The binder covers a surface near the C-terminus of Immunity protein 10 from Streptomyces, where a proline-rich loop runs into a short strand beside a helix. The binder is a 115-residue nanobody, numbered sequentially rather than by an antibody scheme, so any residue numbered above 115 here is the target's. Every structure and every effect on binding comes from computation, not experiment.

Target sequence: MSNAVNRPEWLVRVVAVQENVPDSCFIVGIAEDEYGEGRYLTLQSGLEEPGEQERRLGLDSYCVVNETGGVHYGGIESVALSADQISFRFTSEAVGALSLPDQEMTLDIAPGSDVQNLRDGLRRVLTYGNPDKFPAELHI

Starting nanobody: QVQLVESGGGLVQAGGSLRLSCAASGFSFSISLMAWYRQAPGKEREWVAAIIGDDDVTKYADSVKGRFTISRDNAKNTVYLQMNSLKPEDTAVYYCYVRTKGEYWGQGTQVTVSA

Folding the sequences together gives this model.
Amino acid sequence: MSNAVNRPEWLVRVVAVQENVPDSCFIVGIAEDEYGEGRYLTLQSGLEEPGEQERRLGLDSYCVVNETGGVHYGGIESVALSADQISFRFTSEAVGALSLPDQEMTLDIAPGSDVQNLRDGLRRVLTYGNPDKFPAELHI
Amino acid sequence: QVQLVESGGGLVQAGGSLRLSCAASGFSFSISLMAWYRQAPGKEREWVAAIIGDDDVTKYADSVKGRFTISRDNAKNTVYLQMNSLKPEDTAVYYCYVRTKGEYWGQGTQVTVSA
């Protein structure tokens, strides 16, 4: 059995950026399948700045959710986005929580995807709340 | 190899202004998160302002919003903190901070605001 490294793991076919007012959250999602059958990565934040209770409990940043059922607050060290590719570097803690194969993840983006909306959404969600949890580098 | 050197601190009367500078080297300046923190006597160090990404997204602590502005000049590898409408409670040592590969702090610059 050979180990694969540094190749795109899956293709982003779905980009979703939306406010969910009833649940009071902002959502940035990328997914390989529009029906939720495959892999995905969702970044979520509040619609308003965190309060004292959220800060005390460590719920004062974006959180990352993926298809494994993992949930992790913060954990993105860097993001690079181009017209046809997105790359992440995660903390080792986030890798554990999200059951990722590697700290680095690089995904191709299907042609015709709304990359500008994704870019704007990422800037918003990744800089929500606690600055200790912001990425160290953004190249978007 | 990361170096951060703060300057621009001093003594000022309440209502006055100061501009802090942080000269930086040894990292990818234009895309990195840079911030200012401060520490008043007898208190814990607290975050003040941050700037991140190649389009300079800025964020501020509630206590300084509308009075302080963080900015950077990529040609000079320098981060600034413009502090207006200063209050005695802004008195602190101000520290430049970067997060890149690791966390790095400057030596600090004293700001004293007299009543």

Initially, CDR1 and CDR2 lie along the target's strand, while CDR3 and the framework meet the preceding loop. Each trial modifies the current lead, meaning the best design so far.

Trial 1 changes Ile52 to Met in CDR2, where the isoleucine rests against the target's Pro135 and Leu138. On this prediction, the substitution would make binding much weaker. No reliable complex emerges, perhaps because a long, flexible chain fills this spot less well than a compact, branched one.

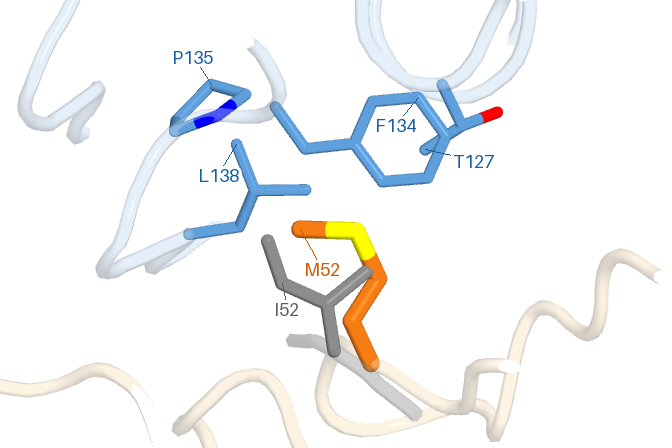
Ile52 to Met near the target's Pro135 and Leu138, with the old side chain gray, the new one orange and target residues blue. These views use one predicted model apiece and draw its polar contacts as dashes; only those that persist from model to model count as bonds in the text.

Trial 2 changes Leu33 to Tyr in CDR1. The leucine touches the target's Phe134 and Ala136 and shares a backbone hydrogen bond with Ala136. Predicted binding improves, and this variant becomes the current lead. Tyrosine keeps those contacts, while framework Tyr37 loses its hydrogen bond to the target's Asp132. The ring may cover the nonpolar patch more fully, but the contacts alone do not explain the gain.

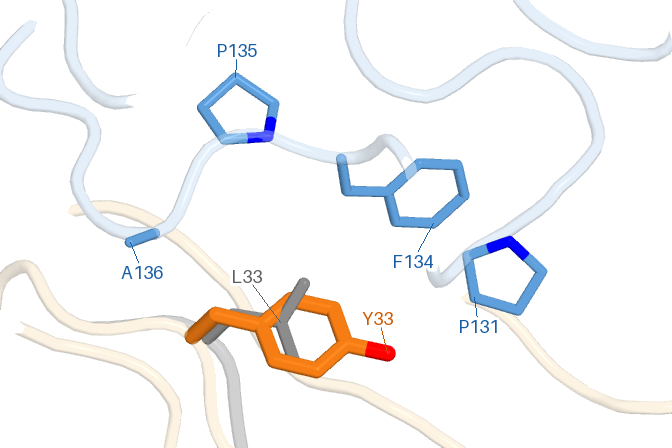
Leu33 to Tyr beside the target's Phe134 and Ala136.

Trial 3 combines Ile31 to Thr, Ile52 to Thr and Asp55 to Glu. Ile31 contacts the target's strand from Glu137 to His139, Ile52 meets Pro135 and Leu138, and Asp55 forms a salt bridge with Arg123. According to the prediction, the binder becomes far worse at holding the target. Its placement is uncertain. Swapping isoleucines for smaller, polar threonines may cost packing, though no substitution can be blamed individually.

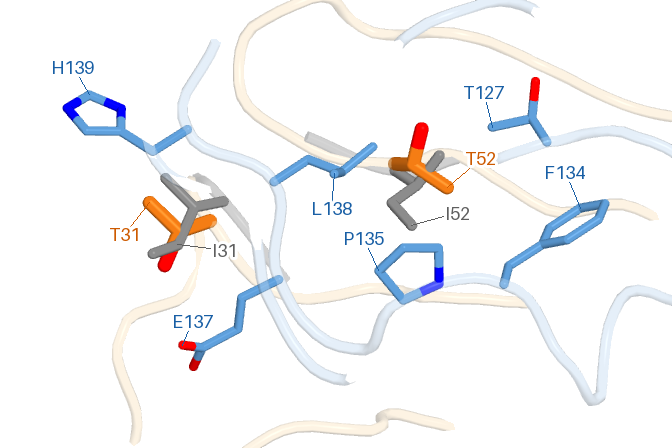
Ile31 to Thr and Ile52 to Thr, overlaid on the earlier pose near the target's Pro135, Glu137 and Leu138.

Trial 4 changes Tyr33 to Arg, replacing the ring that lies on the target's Phe134 and Ala136. The variant is predicted to be a much weaker binder than the current lead. It has no dependable binding position, probably because a charged side chain suits this nonpolar patch poorly.

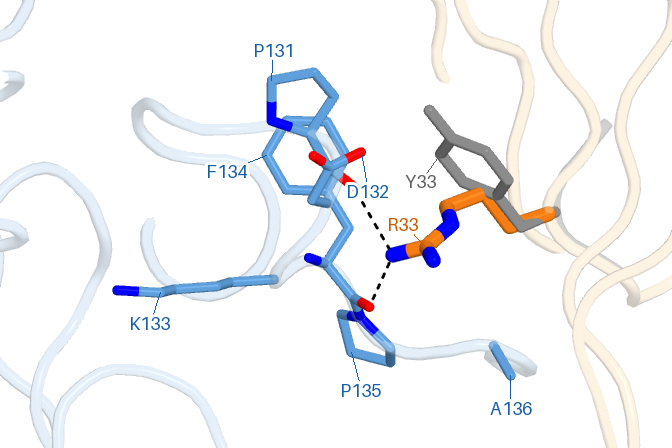
Tyr33 to Arg near the target's Phe134 and Ala136.

Trial 5 makes Tyr33 to Leu, Asp54 to Glu and Arg99 to Lys. Tyr33 covers the same patch, Asp54 hydrogen-bonds along the target's Leu138 to Ile140, and Arg99 in CDR3 bonds to the backbone of Pro131 and Phe134. Modelled with the target, this variant seems to bind far more weakly. No trustworthy complex is found. Each change is chemically conservative, but together they may disturb too much of the interface.

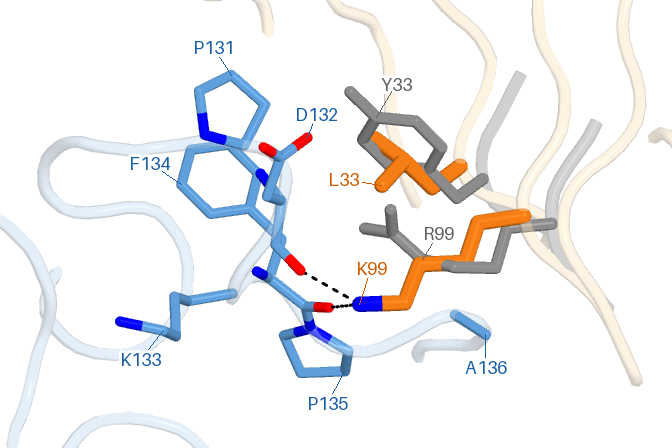
Arg99 to Lys and Tyr33 to Leu along the target's Pro131 to Ala136.

Trial 6 changes Asp54 to Gly, removing a side chain that lies against the target's His139. The substitution is predicted to enhance affinity and is carried forward. Glycine only grazes the strand, but its neighbour Asp55 now makes the bonds to Leu138 and Ile140. Ile52 trades Pro135 for Phe134 and Glu137, Tyr37 regains Asp132, and Ile31 loses its backbone bond to Leu138. Glycine's flexibility plausibly lets CDR2 settle into a better fit.

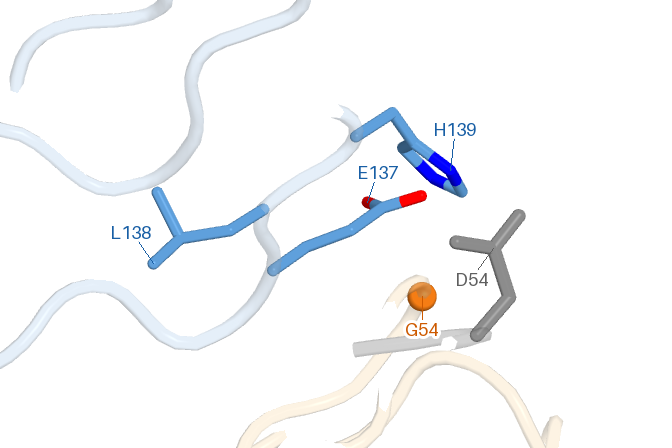
Asp54 to Gly beside the target's Glu137, Leu138 and His139, with the old binder overlaid on the new pose.

Trial 7 pairs Tyr33 to Trp with Lys59 to Trp. Tyr33 now also hydrogen-bonds to the target's Pro131 backbone, and Lys59 in CDR2 lies across Thr127 and Phe134. The pair would make binding much weaker, on this prediction. The model cannot place the binder with confidence, and two bulky rings around Phe134 may be more than the space allows.

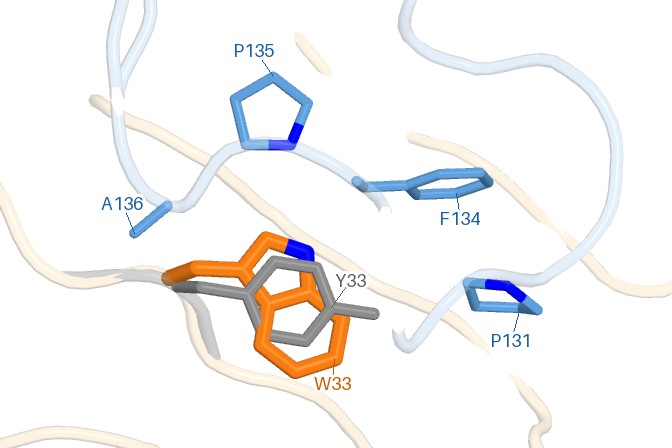
Tyr33 to Trp, overlaid on the earlier pose near the target's Pro131 and Phe134.

Trial 8 combines Tyr33 to Phe, Gly53 to Arg and Asp55 to Val. Tyr33 bonds to the target's Pro131, Gly53 pairs its backbone with Ala136 and Leu138, and Asp55 holds Leu138 to Ile140. Computed binding deteriorates sharply, and no convincing complex remains. Losing the tyrosine hydroxyl, crowding the strand or removing the aspartate could each contribute.

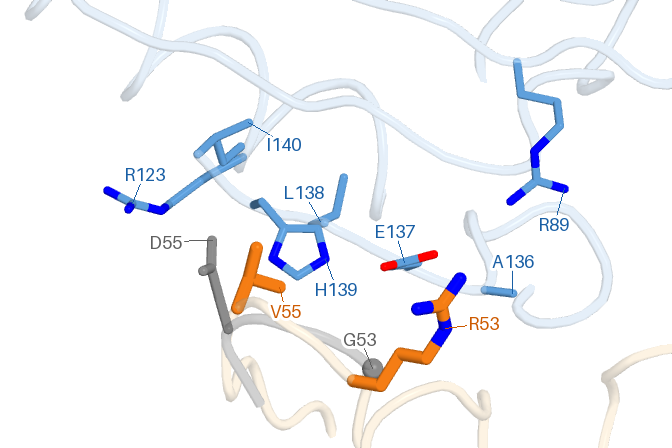
Asp55 to Val and Gly53 to Arg, overlaid on the earlier pose along the target's Ala136 to Ile140.

Trial 9 changes only Gly53 to Ser, where the backbone bonds to the target's Ala136 and Leu138. The prediction makes the binder worse at holding the target. Serine keeps those bonds and touches Glu137, but Asp55 loses its packing against Leu138. Even a small side chain seems to nudge CDR2 out of place.

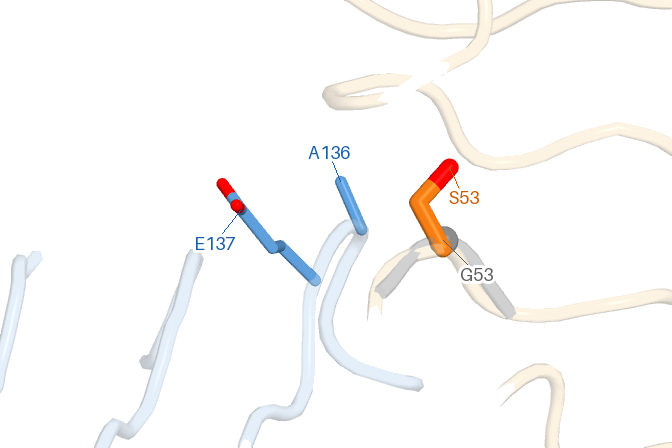
Gly53 to Ser next to the target's Ala136 and Glu137.

Trial 10 tests Arg99 to Lys alone. The arginine bonds to the target's backbone at Pro131 and Phe134. The result is a weaker predicted binder than the current lead. Lysine bonds to the Asp132 backbone instead, suggesting that in this setting its small amino group cannot bridge the loop as arginine's broad tip does.

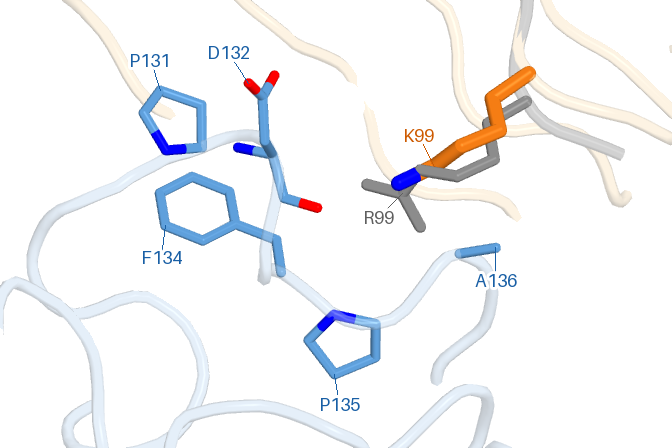
Arg99 to Lys among the target's Pro131, Asp132 and Phe134.

Trial 11 changes Ile52 to Val, where isoleucine touches the target's Phe134, Glu137 and Leu138. In the modelled complex, the variant appears to bind more weakly. Valine retains Glu137 and Leu138 but misses Phe134, so it is probably too short. Given the methionine result, both reach and shape seem to matter.

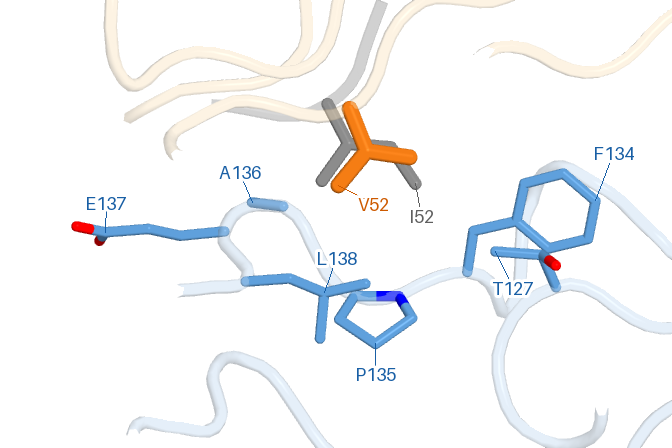
Ile52 to Val near the target's Phe134, Glu137 and Leu138.

Trial 12 changes Gly53 to Met, again at the backbone pairing with the target's Ala136 and Leu138. This is predicted to reduce affinity greatly. No credible arrangement results. Methionine fares worse than serine, as expected if the close approach to the strand leaves little room for a side chain.

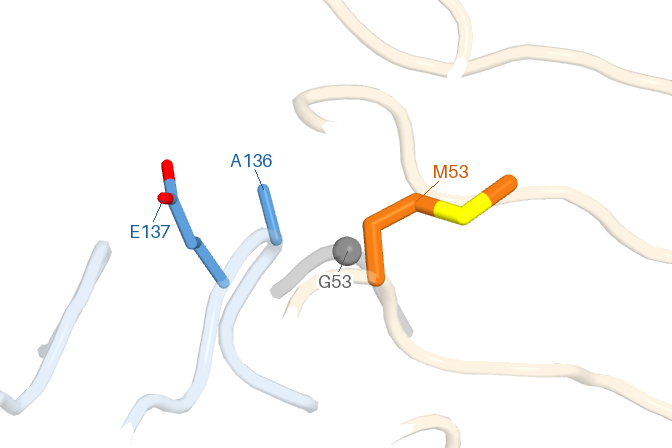
Gly53 to Met next to the target's Ala136 and Glu137.

Trial 13 pairs Tyr33 to Leu with Asp55 to Gly. Tyr33 contacts the target's Pro131, Phe134 and Ala136, and Asp55 holds the end of its strand. On this prediction, binding would be weaker. Leucine keeps Phe134 and Ala136 but lacks the bond to Pro131, and Gly55 makes no lasting contact. Ile52 and Tyr37 also lose contacts, though Ile31 and Val57 gain some. Releasing the strand's end is a plausible cause, but it is not isolated.

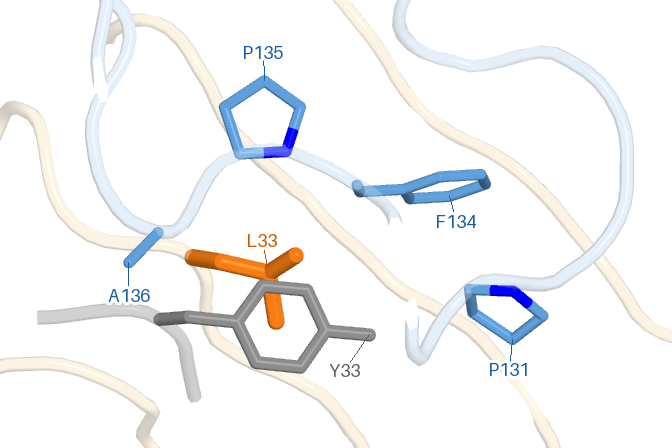
Tyr33 to Leu near the target's Pro131, Phe134 and Ala136.

Trial 14 combines Tyr33 to Leu, Val57 to Ile and Glu103 to His. Tyr33 sits as before, Val57 in CDR2 just brushes the target's Leu138, and Glu103 in CDR3 has no stable contact. Predicted binding improves, and all three enter the current lead. Leu33 touches Pro131 as well as Phe134 and Ala136, Ile57 reaches Arg123 and Leu138, and His103 meets Asp132. The binder's Ala50 gains Pro131, while Tyr37 now bonds to Asn130 and the Asp132 backbone. Fuller packing and one less negative charge near Asp132 may both help, but credit belongs to the set.

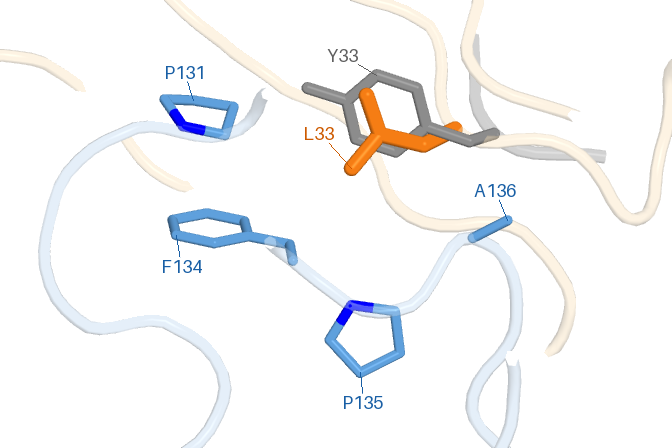
Tyr33 to Leu against the target's Pro131, Phe134 and Ala136.

Trial 15 pairs Ser32 to His with Tyr97 to Val. Ser32 in CDR1 skims the target's Ala136, and Tyr97 in CDR3 lies against Asp132. The binder is predicted to be far worse at holding the target, and its position becomes unreliable. Histidine may crowd the strand, or valine may leave a gap beside Asp132.

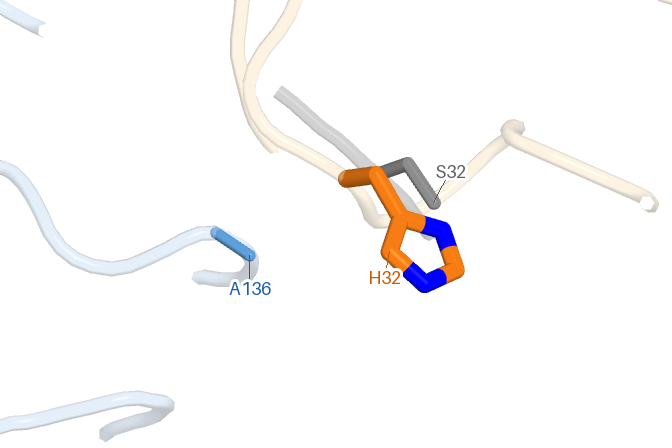
Ser32 to His, overlaid on the earlier pose near the target's Ala136.

Trial 16 pairs Thr58 to Ile with Arg99 to Lys. Thr58 in CDR2 makes no persistent contact, while Arg99 now touches the target's Asp132 and bonds to its backbone and that of Phe134. This gives a stronger predicted binder, and both substitutions are kept. Lysine preserves the arginine's contacts, unlike in trial 10, so its fit seems to depend on its surroundings. Ile58 stays off the target and Lys59 loses a bond to the Thr127 backbone, leaving the gain unexplained by contacts.

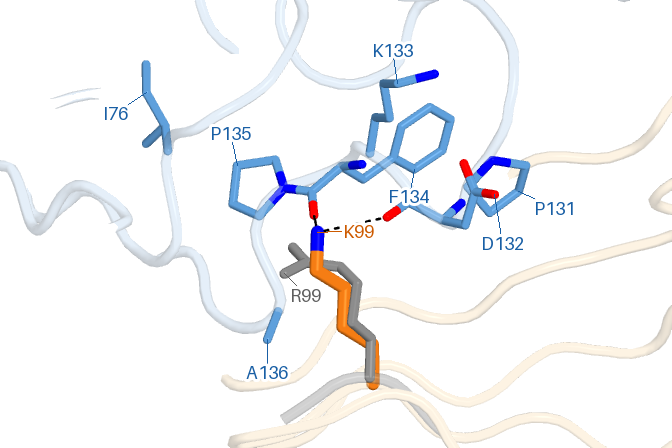
Arg99 to Lys beside the target's Asp132 and Phe134.

Trial 17 combines Ile31 to Val, Leu33 to Phe and Ala50 to Gly. Ile31 touches the target's Glu137, Leu33 covers Pro131, Phe134 and Ala136, and Ala50 rests on Pro131. The modelled variant appears to bind far more weakly. Phe33 keeps leucine's contacts, Val31 adds His139 and a backbone bond to Leu138, and Asp55 gains a salt bridge to Arg119. However, Gly50 loses Pro131, Tyr37 loses its bonds to the loop, and Ile52 loses Phe134. Gains elsewhere apparently cannot offset a looser grip on the loop.

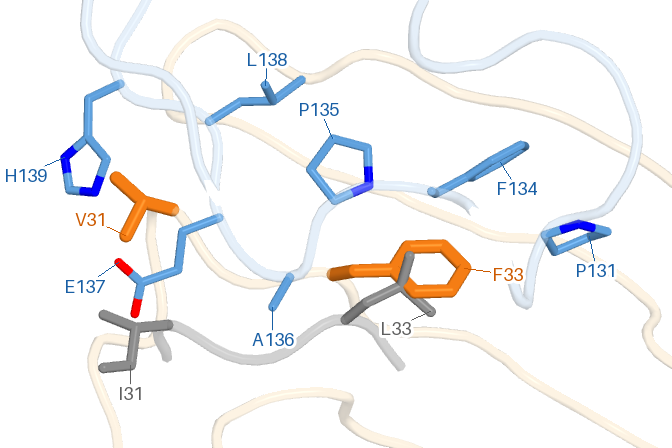
Leu33 to Phe and Ile31 to Val along the target's Pro131 to His139.

The best design overall comes from trial 16, with a confidently modelled interface and far better predicted binding than the start. It carries Asp54 to Gly, Val57 to Ile, Thr58 to Ile, Arg99 to Lys and Glu103 to His, with position 33 back at leucine.

Final sequence: QVQLVESGGGLVQAGGSLRLSCAASGFSFSISLMAWYRQAPGKEREWVAAIIGGDDIIKYADSVKGRFTISRDNAKNTVYLQMNSLKPEDTAVYYCYVKTKGHYWGQGTQVTVSA

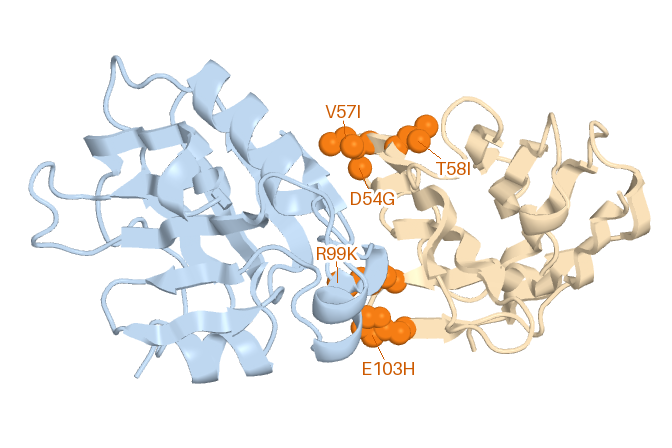
The final complex, with the target pale blue, the binder pale orange and side chains that differ from the start as orange spheres.

The predictions favor a binder that pairs closely with the target's strand while gripping the loop before it. Along the strand, they favor glycine at 53 for backbone bonding and at 54 for flexibility, with Asp55 holding the strand's end and pairing with Arg123. The target's nonpolar Pro131, Phe134, Ala136 and Leu138 suit leucine or tyrosine at 33, isoleucine at 52 and 57, and Ala50 and Trp47 against the proline. Around Asp132, the favored design offers Tyr37, Tyr97, His103 and a positive side chain at 99, with lysine or arginine depending on context. The predictions argue against a side chain at 53, arginine at 33, and shortening or unbranching Ile52. Bulky tryptophans at 33 and 59 also look unfavorable, although they were tested only together.